User: The target is a bacterial DUF4160 domain-containing protein.

Target sequence: MPKYFSFKVCGYYLYFTSKCIIEAMHVHASDSKLTEEGSAKFFVKGNGDSVLQEKGCLNDREINKIQAFIKDNYQSMYDKWQEYSKEGFYIGK

Starting minibinder: DEEELDALQDALTDVFFAKSMVRRFMEENGDEGARRRAKRVYNALSEMAERLIRIIERLAREQ

Modelled complex:
């Protein structure tokens, strides 16, 4: 499961799974185990805004901080995403 | 160790969040002088983040 960065944000790694590379760009947030159980899931739009799909075990404060991080860093995250997926940014609402 | 690494990563998170607040201030503010000053703060926070990342990556490799 590829990580976007070597470091944690709010105590969570930001990563994606091979199961989901046929979807639009997404980010999972999970602790050191990098599993989908209990993880949060976000779709990333082309302007860096993100849509929360699953909250997992994260609270609203953590979600807000992660979404703010994604807004500022989505371009480098997109470069990493494209190493594994042909799908682009999320286009939905 | 893992506790020190986690503490540094928490500090990095705080830096990222501060950067996002400064960016929003710049986007919402019409005063050019205020935006220029905020841009300097944003750049300083970016440098701080880069330094923290290098330390975190080094410590992670040593564990």
């Amino acid at each position: 499961m590829p990580k976007y960065f070597s470091f944690k944000v709010c105590g969570y790694y930001l990563y994606f799974t091979s199961k989901c590379i046929i979807e639009a760009m997404h980010v999972h947030a999970s602790d050191s185990k990098l599993t989908e159980e209990g993880s949060a899931k976000f779709f990333v739009k082309g302007n860096g805004d993100s849509v929360l799909q699953e909250k997992g075990c994260l609270n609203d404060r953590e979600i807000n901080k992660i979404q703010a991080f994604i807004k500022d860093n989505y371009q480098s995250m997109y470069d990493k995403w494209q190493e594994y997926s042909k799908e682009g940014f999320y286009i939905g609402k | 160790d893992e506790e020190e690494l986690d503490a540094l990563q928490d500090a990095l998170t705080d830096v990222f969040f501060a950067k996002s607040m400064v960016r929003r201030f710049m986007e919402e503010n019409g005063d050019e002088g205020a935006r220029r000053r905020a841009k300097r703060v944003y750049n300083a926070l970016s440098e701080m983040a880069e330094r923290l990342i290098r330390i975190i990556e080094r410590l992670a490799r040593e564990q």

All structures and binding outcomes here are computed predictions, not measurements.

Predict the consequence of the binder substitution Phe16Gln for target engagement.

Advisor: Engagement is predicted to weaken, so the starting design remains the running best. Phe16, on the binder's first helix, lies against the target's Phe7 and Phe69. Glutamine keeps only Phe69, suggesting that this aromatic patch needs a large nonpolar partner.

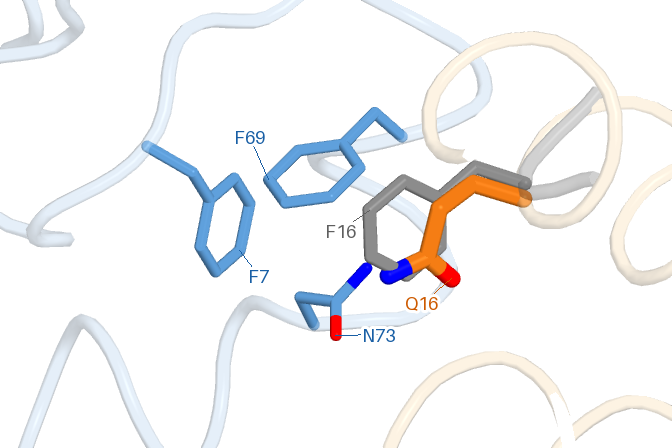
Phe16Gln near target Phe7 and Phe69, with the old side chain gray, the new one orange and target residues blue. Throughout, dashed lines are the polar contacts of just the one model drawn; the text follows the consensus of the predictions, so the two can differ.

User: Would Tyr42Arg hurt the binder's grip?

Advisor: No, the predicted grip improves, and this mutant becomes the running best. Tyr42, on the second helix, only grazes the target's Asp72, and arginine makes no lasting contact. The benefit may be indirect, since the binder's Arg23 now also touches the target's Lys71.

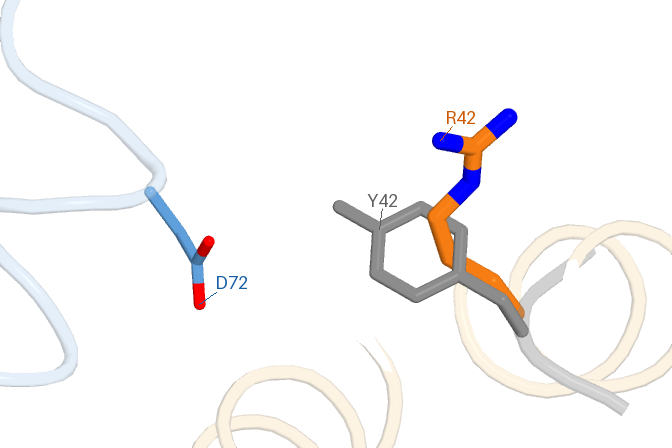
Tyr42Arg near target Asp72.

User: Tell me whether Phe17His/Ser20Gln/Glu57Pro affects binding.

Advisor: It seems to: predicted binding weakens sharply. In the running best, Phe17 touches target Lys65 and Ala68, Ser20 meets target Ala68 and Asp72, and Glu57 hydrogen-bonds to target Ser6. The mutant cannot be placed reliably on the target. Proline may disrupt the second helix, but no substitution can be blamed alone.

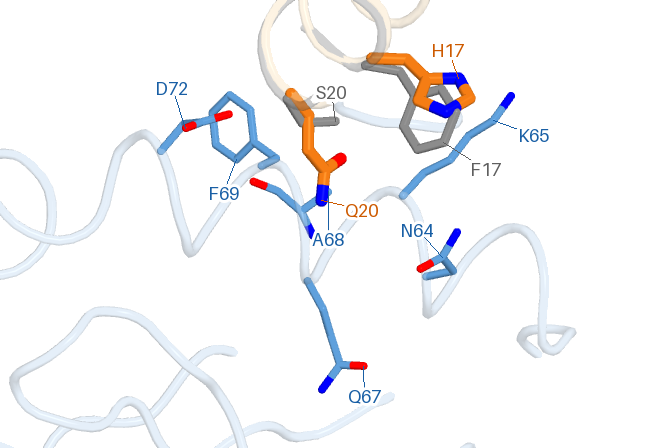
Ser20Gln and Phe17His overlaid on the earlier pose, near target Lys65, Ala68 and Asp72.

User: What does Gln9Ala/Phe17Lys/Ser20His do to engagement?

Advisor: Expect much weaker engagement, with no dependable bound arrangement. Alanine cannot reproduce Gln9's hydrogen bond to the backbone of target Lys8, lysine may repel target Lys65, and histidine may crowd target Ala68. Any of these could contribute.

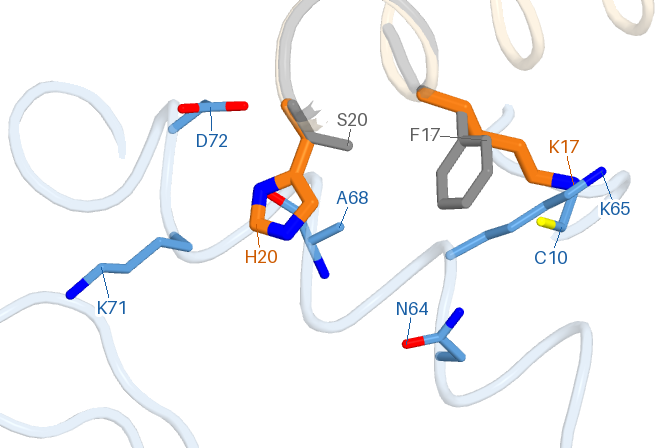
Ser20His and Phe17Lys overlaid on the earlier pose, near target Lys65, Ala68 and Asp72.

User: Would Gln9Asn/Lys19Thr loosen the grip?

Advisor: No, it is predicted to tighten it, and both substitutions join the running best. The shorter Asn9 still touches target Lys8 and bonds to its backbone, while Thr19, like the lysine, only brushes target Asp72. The binder's Phe16 gains contact with target Val9, so the first helix may sit more snugly.

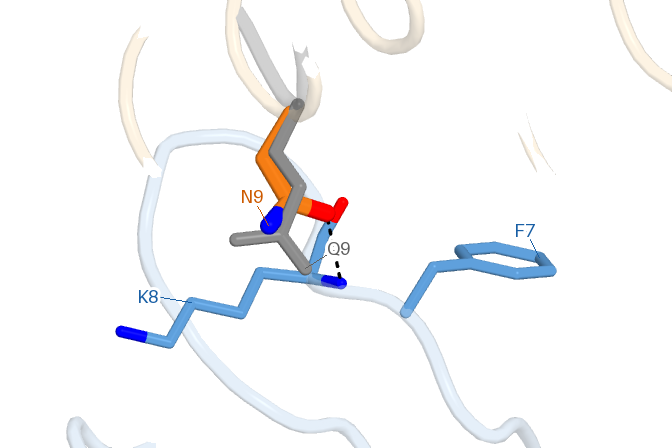
Gln9Asn beside target Phe7 and Lys8.

User: Does Arg23Met affect binding?

Advisor: It appears to: modelled binding is far weaker. Arg23, on the first helix, rests against the target's Lys71 and forms a salt bridge with its Asp72. Methionine still touches Asp72 but loses both Lys71 and the charge pairing, which suggests that a long neutral chain is not enough.

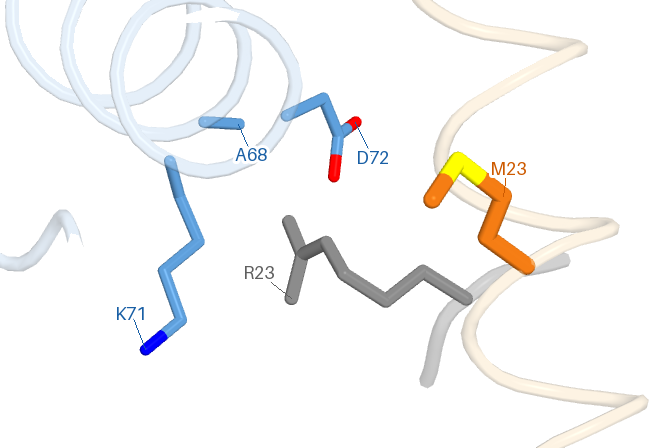
Arg23Met beside target Lys71 and Asp72.

User: Predict the consequence of Arg23Phe/Ile53Asn.

Advisor: Computed engagement falls steeply, leaving no trustworthy placement. Phenylalanine cannot form the salt bridge with target Asp72, and asparagine puts a polar amide where Ile53, on the second helix, leans on target Phe7. Both are plausible costs.

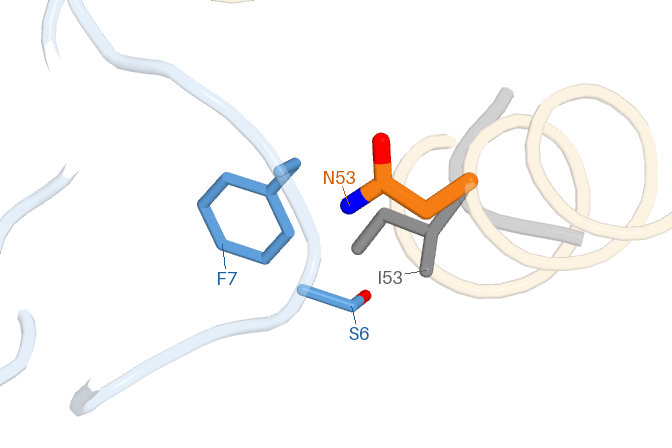
Ile53Asn overlaid on the earlier pose, near target Ser6 and Phe7.

User: Would Phe17Met/Ile53Val/Ala60Gln hurt the grip?

Advisor: No, predicted binding improves, making this mutant the running best. Met17 keeps target Lys65 but gives up Ala68, and Val53 still reaches target Phe7. Where Ala60 has no stable contact, glutamine hydrogen-bonds to the backbone of target Ser6. That bond may explain the gain, though the three effects are not separated.

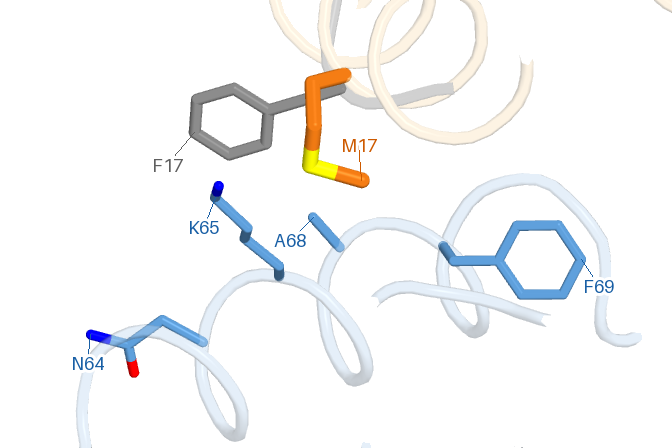
Phe17Met near target Lys65 and Ala68.

User: Tell me whether Met17Trp affects binding.

Advisor: It doesn't appear to in the predictions, so Met17 stays. Tryptophan touches target Ala68 as well as Lys65, but the added contact brings no clear benefit.

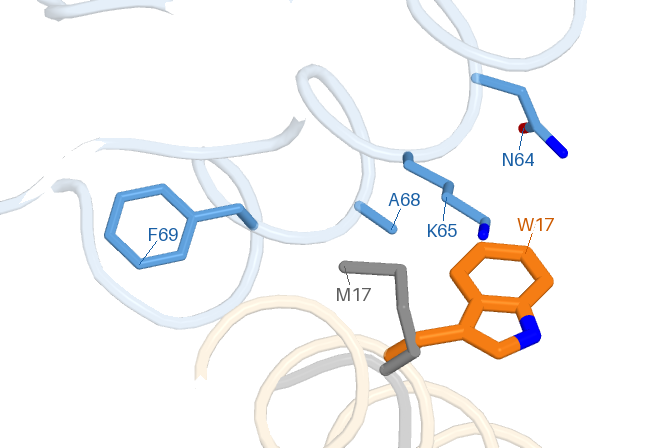
Met17Trp near target Lys65 and Ala68.

User: What follows for engagement from Thr13Phe/Glu27Asn/Glu57Asp?

Advisor: Predicted engagement is much weaker, and the mutant's position on the target is uncertain. Thr13 nestles against target Cys10 and hydrogen-bonds to its backbone, whereas phenylalanine is bulky and lacks the hydroxyl. Aspartate may be too short to keep Glu57's bond to target Ser6. The binder's Glu27 has no persistent contact to lose, though its substitution could still matter.

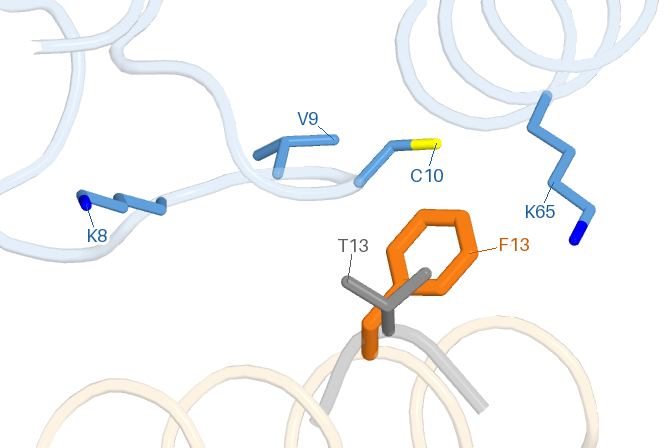
Thr13Phe near target Val9 and Cys10.

User: Would Met48Ile weaken the grip?

Advisor: No, binding is expected to hold steady, and the running best is unchanged. Neither side chain at this second-helix position consistently touches the target.

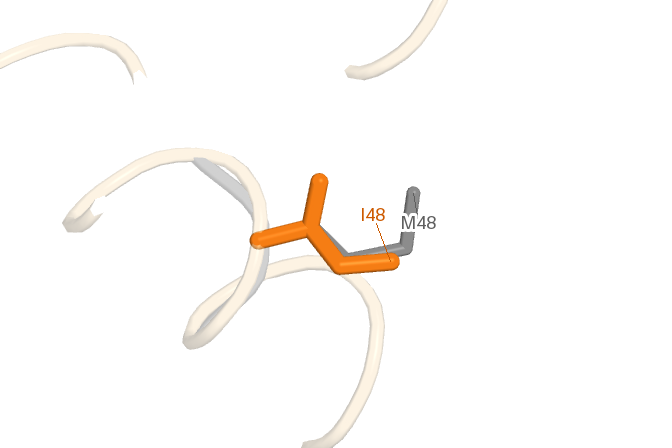
Met48Ile, with no target residue close enough to draw.

User: Does Phe16Gln affect binding in the current running best?

Advisor: It seems to: predicted binding weakens, so Phe16 stays. The ring spans target Phe7, Val9 and Phe69, while glutamine again retains only Phe69. The binder's Ile56 picks up contact with target Phe7, apparently without making up the loss.

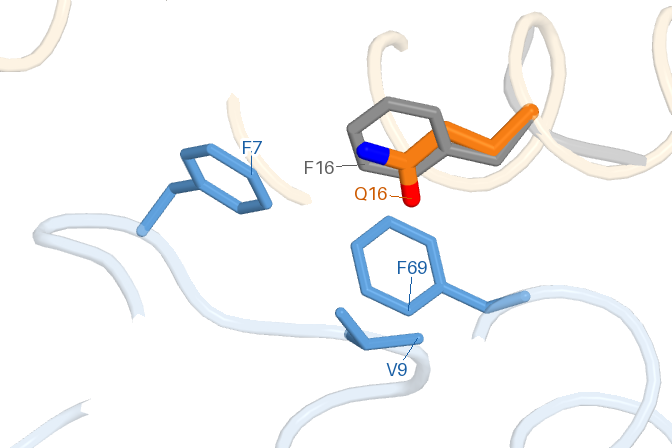
Phe16Gln beside target Phe7, Val9 and Phe69.

User: Predict the consequence of Met17Gln/Gln60Arg.

Advisor: Expect far weaker engagement. Gln17 still touches target Lys65, and Arg60 keeps the bond to the backbone of target Ser6, but it brings a positive charge close to target Lys3. Repulsion is a likely cost, and greater polarity at binder position 17 may add to it.

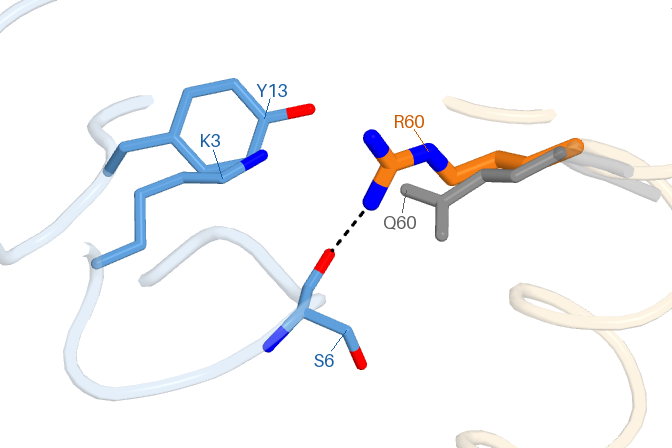
Gln60Arg near target Lys3, Ser6 and Tyr13.

User: Would Glu2Gln/Met17Trp hurt the grip?

Advisor: No, the modelled grip is about the same, and neither substitution is kept. Binder position 2 makes no regular contact either way. Trp17 extends beyond target Lys65 to Asn64 and Ala68, again without evident reward.

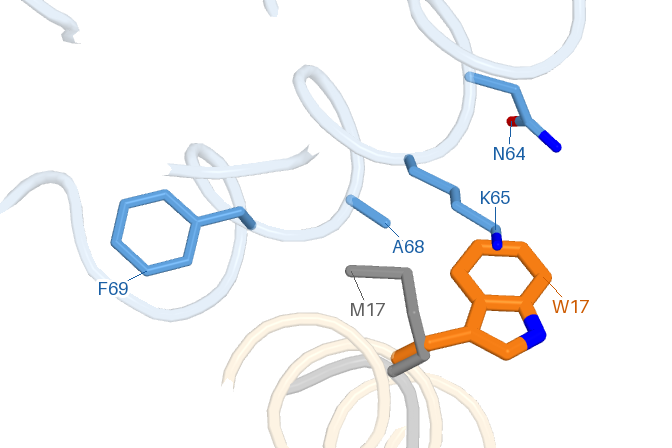
Met17Trp beside target Asn64, Lys65 and Ala68.

User: Tell me whether Met17Trp/Ser46Gly affects binding.

Advisor: No real change is predicted, so the running best stands. Trp17 adds target Ala68 to its Lys65 contact, while neither serine nor glycine at binder position 46 holds on to the target.

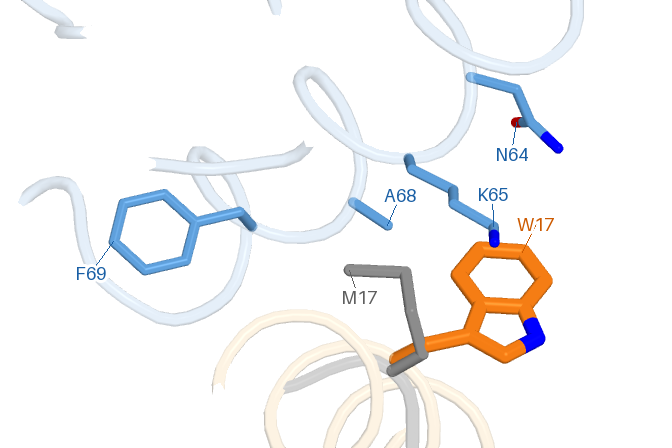
Met17Trp with target Lys65 and Ala68.

User: What does Ile56Tyr/Gln60Thr do to engagement?

Advisor: Engagement is predicted to weaken. Tyr56 settles against target Phe7, which isoleucine only skims, but Thr60 loses the hydrogen bond to the backbone of target Ser6. Threonine is probably too short, and the new aromatic contact does not seem to compensate.

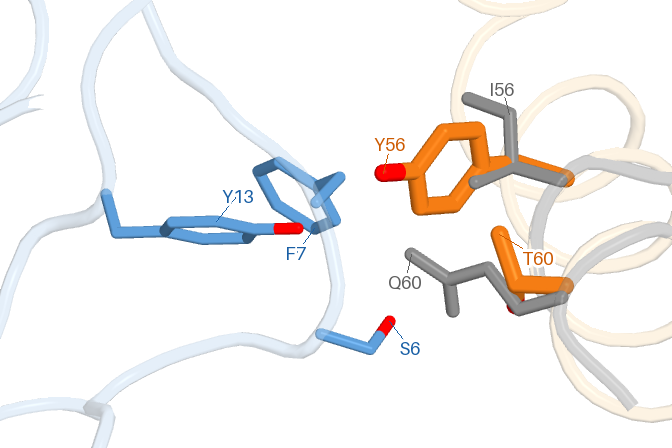
Ile56Tyr/Gln60Thr near target Ser6, Phe7 and Tyr13.

User: Which design is best overall?

Advisor: The mutant carrying Gln9Asn/Phe17Met/Lys19Thr/Tyr42Arg/Ile53Val/Ala60Gln is predicted to bind far better than the start, with a confidently modelled interface.

Final sequence: DEEELDALNDALTDVFMATSMVRRFMEENGDEGARRRAKRVRNALSEMAERLVRIIERLQREQ

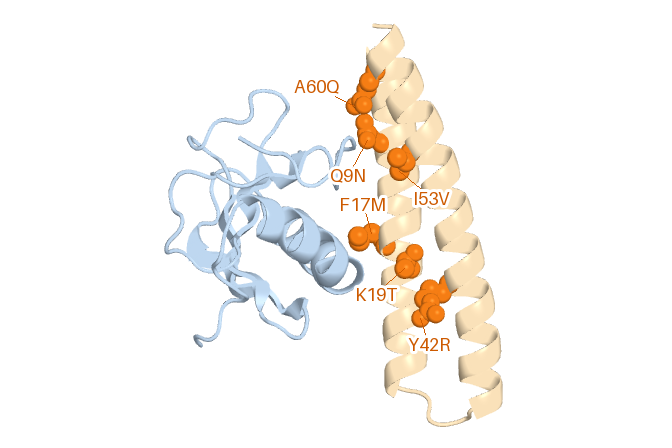
The final complex, with the target pale blue, the binder pale orange and side chains that differ from the start as orange spheres.

User: What does this target want from a binder?

Advisor: The predictions favor a nonpolar center flanked by polar anchors. The binder's Phe16 covers the target's Phe7, Val9 and Phe69, with binder Leu12 and Val53 also enclosing Phe7. Binder position 17, against target Lys65, accommodates phenylalanine, methionine or tryptophan, with no gain from tryptophan's bulk.

The best-supported anchor is the binder's positive Arg23, paired with target Asp72. The favored design also bonds to the target's backbone, through an amide at position 9 to Lys8, threonine at 13 to Cys10 and a long, neutral glutamine at 60 to Ser6. The binder's Glu57 bonds to Ser6 too.

The predictions argue against replacing the binder's Phe16 with a polar residue or removing Arg23's charge. Less certainly, because these substitutions come only in combinations, they disfavor bulk at binder positions 13 and 20, polar residues at 17 and 53, proline or a shorter acid at 57, and a short or positive side chain at 60.